Interviewer: The target is bacterial holo-[acyl-carrier-protein] synthase: MSGRNEGSGKGDGKISWPVRALMIRAIGIDIIKIERLKKALQRWGTRLERKVFTPEEINASQGRTRLTYLAGRFAAKEAVFKSLGTGGYWQDIEVLAEKNNKPYIVLQKKMKIIADQKGVKKILISLSHDNDYAIAQAIAIGEEKDQ

The starting minibinder is: NDDDDEEEIAISIAILGFAESIDDAKNDPEDKRLLIRLARKLIARQKISSATDVSMFLAVLVDDDDDDDEVDSDFSKLFGDTDDAKEFIRLLRR

Backbone model:
């Protein structure tokens, strides 16, 4: 059943470019000094890893850029928390990579509920780093719902 | 050293999220308020000005299986005030 006005969202946002009428609902950014994560991992080992990173993130981190990989994921989760005004649900945010190493976010459990309540349908992420820092930006995107 | 509104907001969010995330099986709003108050005191005493450091400390404290003796010992030593530190750990482990 439709009957919704097609421009119900922004009244004009219906004019979609080939993009799917996406709307930015929130933005978060975080930067981490990689050395901070290194020291914390040396101190707390698997306790820190298991609390912050999902099993799949830990498995995917195996390789020659592990600290940078994990630092990027840490910053990404922080950016997501900032964009949604929450924190602490580290395991509910999964940062995975496509075959071309492009990162993407999967929200689960409480974080999925929180995002839904805020009208966020998906979160785009971008990561960057150098030798000392990793930075992540999260763009929370949602659609105006019918009605 | 920048007075970063975003950093202060991030720290507040980390503390609140921490309190919410440990409230899964526990439940007492008064305990949550006390945890937040104690966490802010702990952060102020440690010269922690980075949300990253706050998040890492809080994440390590939330462990179902307390296998890392160094974490508990470090908190007790750092605060020197056993009442606040003990109450903080007690509330976390309830």
């Amino acid at each position: 059943m439709s009957g919704r006005n097609e421009g119900s969202g922004k009244g004009d946002g219906k004019i979609s470019w080939p993009v799917r009428a996406l709307m930015i609902r929130a933005i978060g950014i975080d930067i981490i000094k990689i050395e901070r994560l290194k020291k914390a991992l040396q101190r707390w080992g698997t306790r820190l890893e298991r609390k912050v990173f999902t099993p799949e993130e830990i498995n995917a981190s195996q390789g020659r850029t592990r600290l940078t990989y994990l630092a990027g994921r840490f910053a990404a989760k922080e950016a997501v928390f900032k964009s949604l005004g929450t924190g602490g649900y580290w395991q509910d945010i999964e940062v995975l990579a496509e075959k071309n190493n492009k990162p993407y976010i999967v929200l689960q459990k409480k974080m999925k509920i929180i995002a839904d309540q805020k009208g966020v349908k998906k979160i785009l992420i971008s990561l960057s780093h150098d030798n000392d820092y990793a930075i992540a930006q999260a763009i929370a995107i949602g659609e105006e719902k019918d009605q | 050293n920048d007075d970063d509104d975003e950093e202060e907001i991030a720290i507040s969010i980390a503390i609140l999220g921490f309190a919410e995330s440990i409230d899964d099986a526990k439940n007492d709003p008064e305990d949550k308020r006390l945890l937040i108050r104690l966490a802010r005191k702990l952060i102020a005493r440690q010269k922690i000005s980075s949300a990253t450091d706050v998040s890492m400390f809080l994440a390590v404290l939330v462990d179902d299986d307390d296998d890392d003796d160094e974490v508990d010992s470090d908190f007790s030593k750092l605060f020197g005030d056993t009442d606040d530190a003990k109450e903080f750990i007690r509330l976390l482990r309830r």

Designer: All the structures and binding effects here come from computation, not measurement.

Interviewer: The first candidate is S50E, in a binder loop where serine grazes the target's R36. What is the expected effect on binding?

Designer: It is expected to diminish, and no reliable bound arrangement emerges. Glutamate beside arginine looks attractive, but the longer, charged side chain may not fit here. The starting design remains the incumbent.

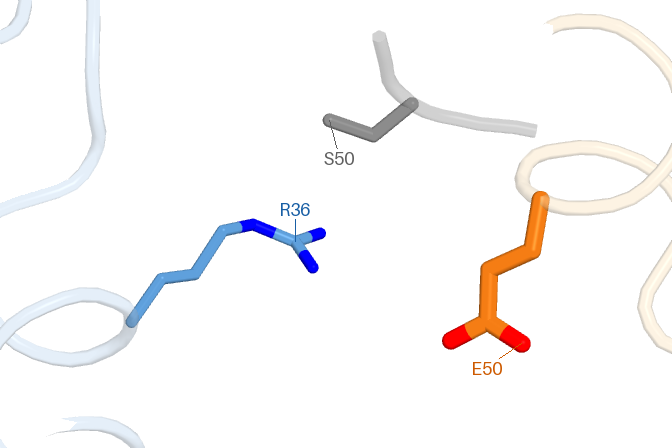
S50E beside target R36, overlaid on the earlier pose, with the old side chain gray, the new one orange and target residues blue. Dashes in these pictures mark polar contacts in a single prediction; some don't hold up in repeat predictions, and the text doesn't count them.

Interviewer: Binder V60, on helix 3, rests against the target's W44, R47 and L48. Will V60Y let it engage more strongly?

Designer: No, less strongly, by prediction, and its placement becomes uncertain. Tyrosine is probably too bulky for this patch. Valine stays.

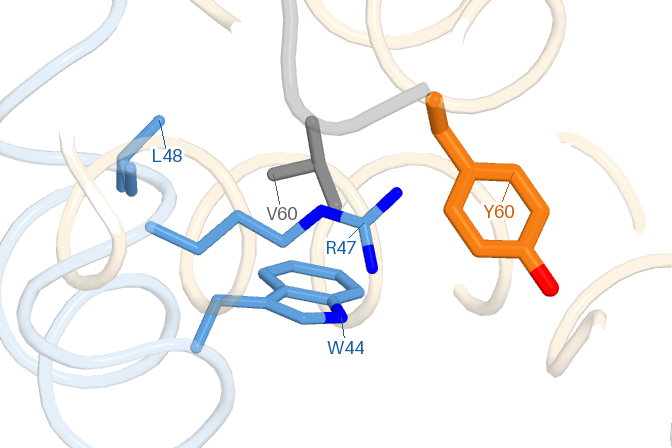
V60Y overlaid on the earlier pose, near target W44, R47 and L48.

Interviewer: On the same helix, S55 hydrogen-bonds to target E78 and touches W90. Would S55K make the binder better?

Designer: Probably, yes, and it becomes the incumbent. Lysine lies along E78 and forms a salt bridge, a charge pairing that plausibly outweighs the lost W90 contact. Elsewhere, binder D24 meets target Y89 and K110, and S50 hydrogen-bonds to R36, although V62 stops packing against K51.

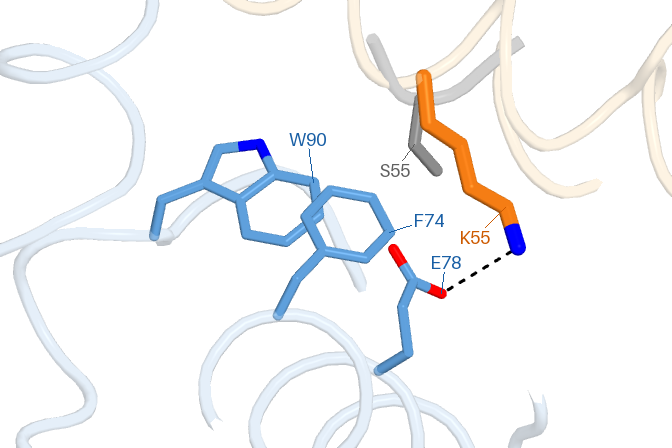
S55K with target F74, E78 and W90.

Interviewer: Binder E20, on helix 1, has a backbone hydrogen bond with target Y89. What should E20H do to binding?

Designer: It is expected to weaken it sharply, leaving no dependable pose, so E20 stays. A backbone bond need not depend on the side chain, so that contact doesn't explain the result.

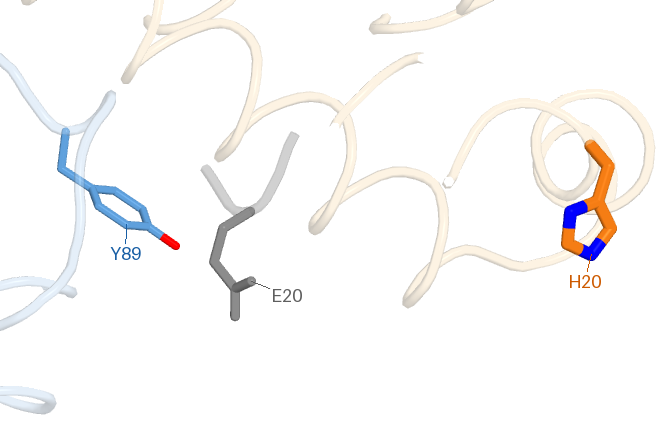
E20H overlaid on the earlier pose, beside target Y89.

Interviewer: Binder F57 touches target W44, V60 sits on its patch, and loop residue V62 has a backbone hydrogen bond with K51. Will F57E/V60L/V62R strengthen engagement?

Designer: No, predicted engagement is far weaker, with no trustworthy placement, and the incumbent stands. Glutamate may suit the tryptophan surface poorly, or arginine may be repelled by K51. I can't separate the substitutions.

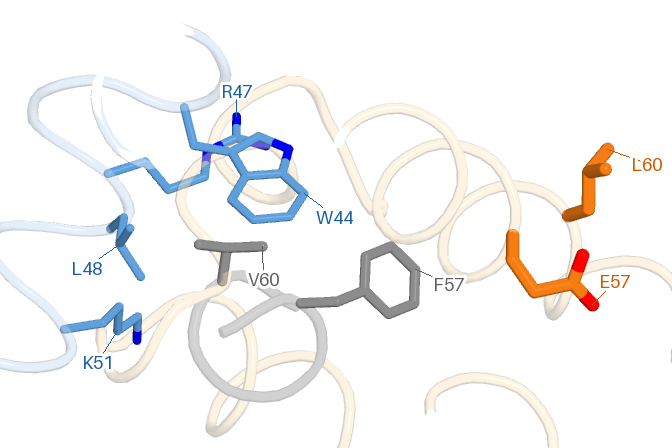
V60L and F57E overlaid on the earlier pose, with target W44, R47, L48 and K51.

Interviewer: V71, on binder helix 4, has no stable contact with the target. Would V71L be an improvement?

Designer: Probably, yes, and it is carried forward. Leucine only brushes target R47, but binder Q46 gains hydrogen bonds to R43 and D53 packs against R36, while D24 loses its packing with Y89 and K110. The benefit may be indirect, through how the helices settle.

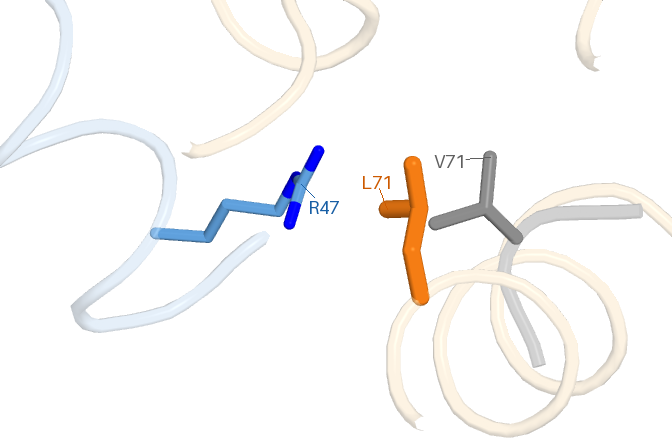
V71L near target R47.

Interviewer: Binder D24 forms a salt bridge with target K110, S50 hydrogen-bonds to R36, and F57 touches W44. What do you expect from D24E/S50N/F57A?

Designer: Essentially no effect on predicted binding, so the incumbent stays. E24 loses the bridge, N50 keeps the hydrogen bond and adds packing, and A57 still reaches W44. Binder M56 loses contact with R36. Gains and losses may cancel, but the aromatic ring at 57 seems dispensable in this combination.

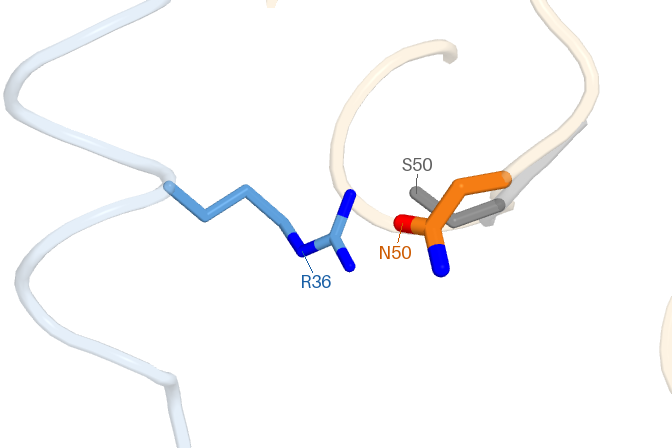
S50N beside target R36.

Interviewer: G17, on binder helix 1, skims target G87 and G88. V60 occupies its patch, and both it and V62 have backbone hydrogen bonds with R47, V62 also with K51. Will G17R/V60L/V62Q engage the target more strongly?

Designer: Yes, more strongly in the model, giving a new incumbent. R17 lies along target G85, T86 and G87 and hydrogen-bonds to the G85 backbone. Q62 keeps the K51 bond and adds one to the G88 backbone. L60 covers the same patch, though the backbone bonds to R47 go, as does M56's contact with R36. A glycine-rich loop exposes backbone to long polar side chains, which may explain the gain, but no substitution earns individual credit.

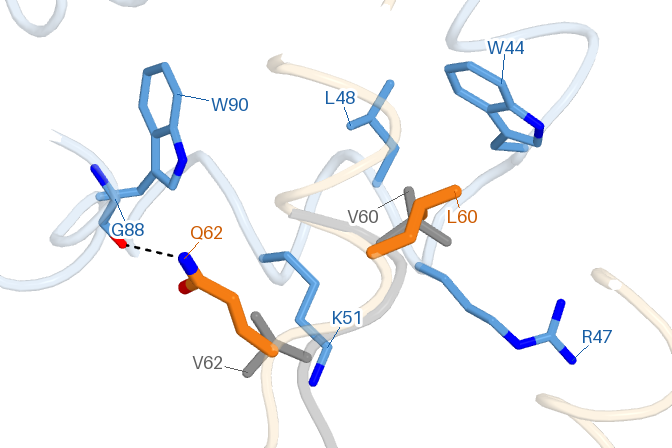
V60L and V62Q with target W44, R47, L48, K51, G88 and W90.

Interviewer: Binder S50 still hydrogen-bonds to target R36. On helix 4, S73 has no lasting contact, while D74 packs and forms a salt bridge with R47. Would S50E/S73E/D74H improve things?

Designer: Probably not; it looks far worse, has no convincing pose and is dropped. Histidine removes a negative charge beside R47, and S50E has already fared poorly. Either could contribute.

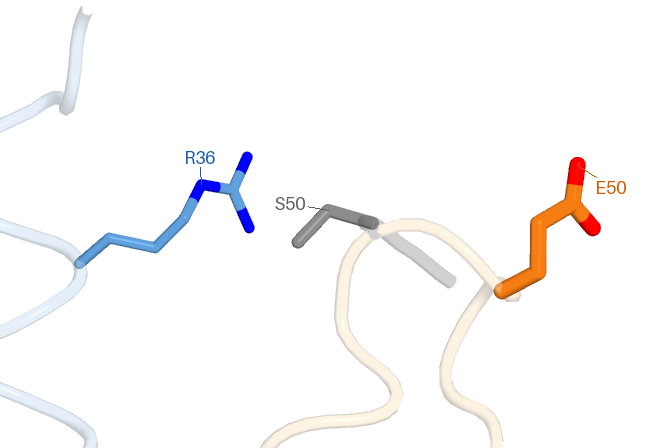
S50E overlaid on the earlier pose, next to target R36.

Interviewer: And S50E alone on this incumbent, replacing the serine bonded to target R36? What is the expected effect?

Designer: Much weaker expected binding, again without a reliable pose, so serine stays. This substitution is enough for a large loss by itself. Since asparagine is accommodated, I infer that the site prefers something compact and neutral. Glutamate might also repel the binder's nearby D53.

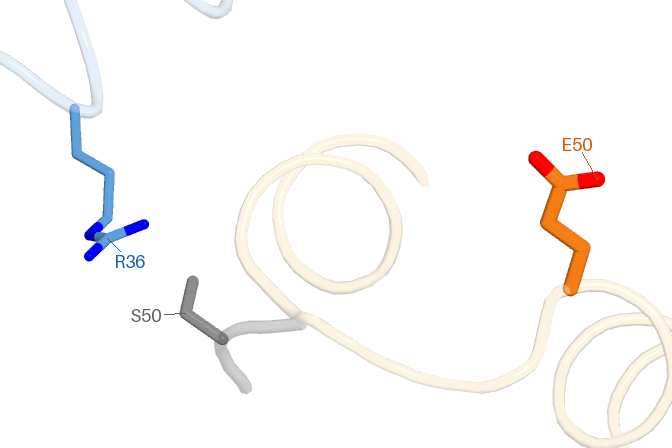
The single substitution S50E overlaid on the earlier pose, with target R36.

Interviewer: Binder loop residue D66 currently makes no steady target contact. Will D66V tighten engagement?

Designer: No, it is predicted to bind about as strongly. Valine makes no steady contact either, which presumably explains the indifference. The incumbent keeps aspartate.

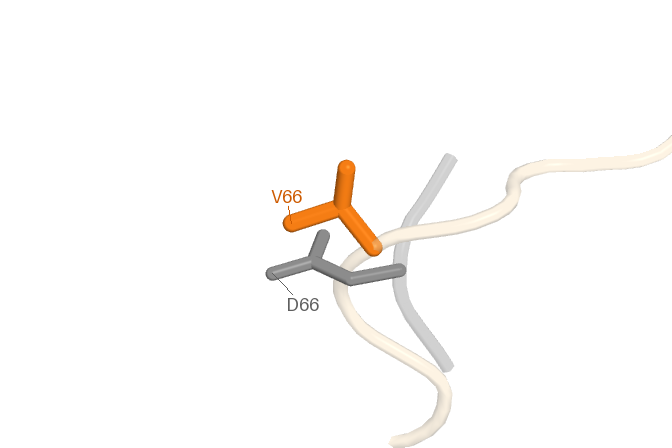
D66V, with no target residue close enough to draw.

Interviewer: Binder S50 bonds to target R36, A59 on helix 3 packs against W90, and loop residue D65 has no regular partner. Would S50Y/A59Y/D65L make a better binder?

Designer: Probably not; it looks much worse, and its position on the target is unresolved. Two small interface residues become large rings, so crowding is plausible, though I can't say which matters. None is kept.

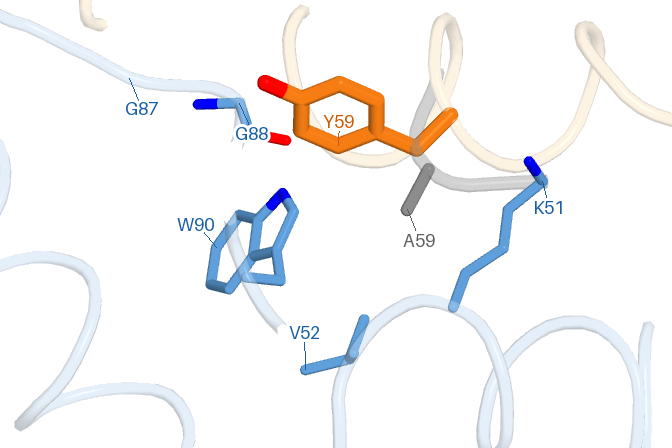
A59Y with target K51, V52, G87, G88 and W90.

Interviewer: S21, on binder helix 1, nestles against target G88 and Y89. K55 pairs with E78, and F57 touches W44. What is the outlook for S21E/K55L/F57T?

Designer: Binding is expected to fall steeply, with no credible pose, so the incumbent holds. Leucine cannot make the E78 salt bridge, and glutamate may crowd the target loop. Their shares, and threonine's, are unknown.

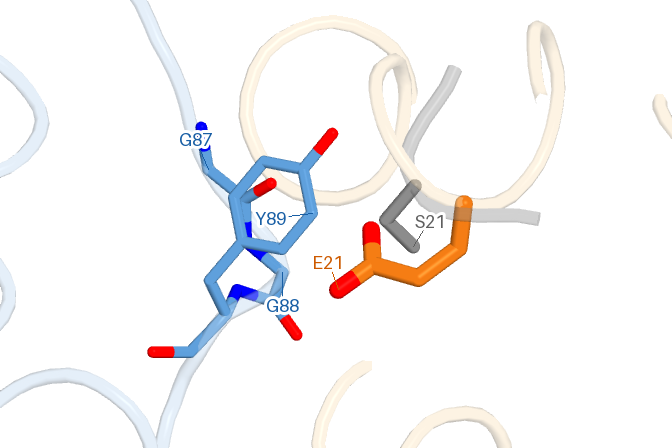
S21E overlaid on the earlier pose, near target G87, G88 and Y89.

Interviewer: M56, on binder helix 3, contacts target L37, W44, L48 and F74. L42 on helix 2 and D65 have no steady target contacts. Will L42A/M56L/D65E engage more strongly?

Designer: Yes, according to the prediction, and it becomes the incumbent. L56 keeps L37, L48 and F74 but loses W44, while A42 and E65 stay out of contact. Leucine's less flexible side chain may suit this hydrophobic pocket, but the contacts show no clear cause, and the other substitutions could matter.

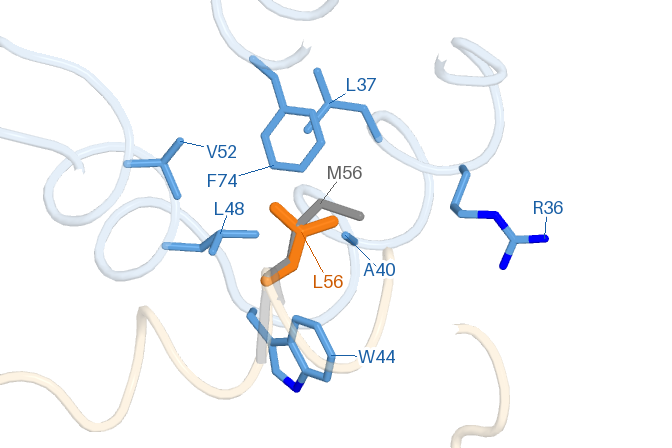
M56L among target R36, L37, A40, W44, L48, V52 and F74.

Interviewer: D53, on binder helix 3, packs against target R36 and forms a salt bridge with it. Would D53S help?

Designer: Probably not; it looks far worse, and no dependable pose remains. Serine is shorter and uncharged, so the salt bridge is likely an important anchor. D53 stays.

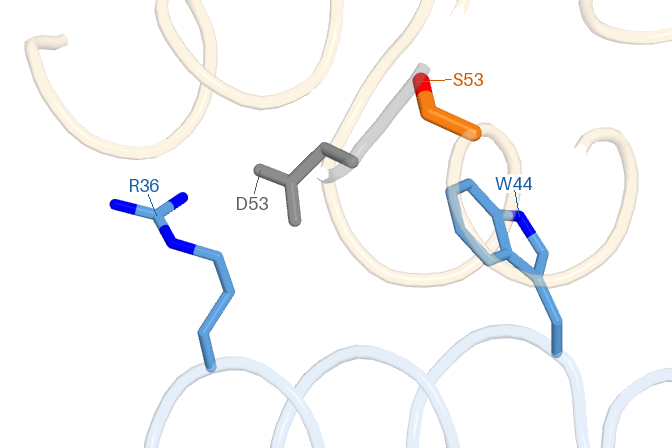
D53S overlaid on the earlier pose, with target R36 and W44.

Interviewer: Binder D66, S73 and, on helix 5, L92 all lack steady target contacts. What is the expected effect of D66V/S73E/L92V?

Designer: It is expected to diminish binding, so it is set aside. V66 just grazes target R47, and the other two remain out of contact. Binder L60 loses a backbone hydrogen bond with R47, present in the incumbent, and D67 loses its salt bridge with K51. D66V alone looked neutral earlier, so the other substitutions, or the combination, may shift the binder's own structure.

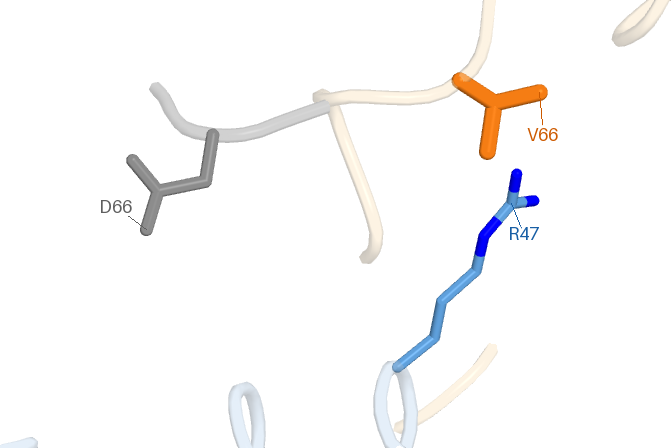
D66V near target R47, with the old binder overlaid on the new pose.

Interviewer: Which design is best overall?

Designer: The one carrying G17R/L42A/S55K/M56L/V60L/V62Q/D65E/V71L. It is predicted to bind far better than the start, with a confidently modelled interface. Its sequence is: NDDDDEEEIAISIAILRFAESIDDAKNDPEDKRLLIRLARKAIARQKISSATDVKLFLALLQDDEDDDDELDSDFSKLFGDTDDAKEFIRLLRR

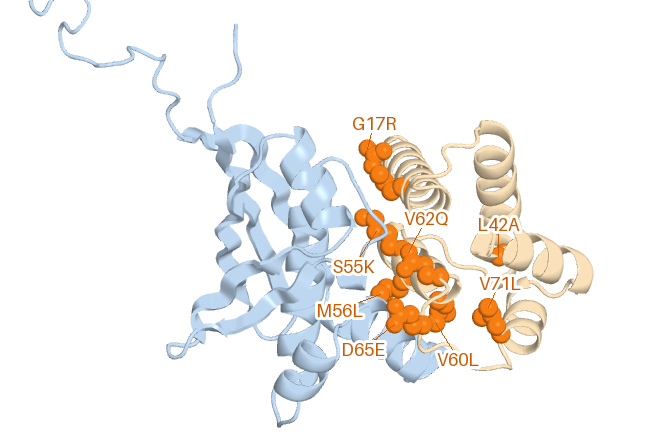
The whole final complex, target pale blue and binder pale orange, with side chains that differ from the start as orange spheres.

Interviewer: What does this target want from a binder?

Designer: The predictions favor a central helix with moderately sized nonpolar side chains: binder L56 against target L37, L48 and F74, and L60 against W44, R47 and L48. T52 packs beside I32 and F74, and a small A59 meets W90.

Around that core they favor complementary charges, especially binder D53 with target R36 and K55 with E78. Acidic D64 and D67 face K51, with D67 also reaching R47, and D24 pairs with K110. Long polar R17 and Q62 bond to the backbone of the target's glycine-rich loop, where small S21 also sits, and Q46 bonds to R43.

They favor keeping binder position 50 compact and neutral, and avoiding glutamate there, tyrosine at 60, histidine at 20 and loss of the acid at 53. Even positions with little target contact deserve care, since substitutions there can move predicted binding either way.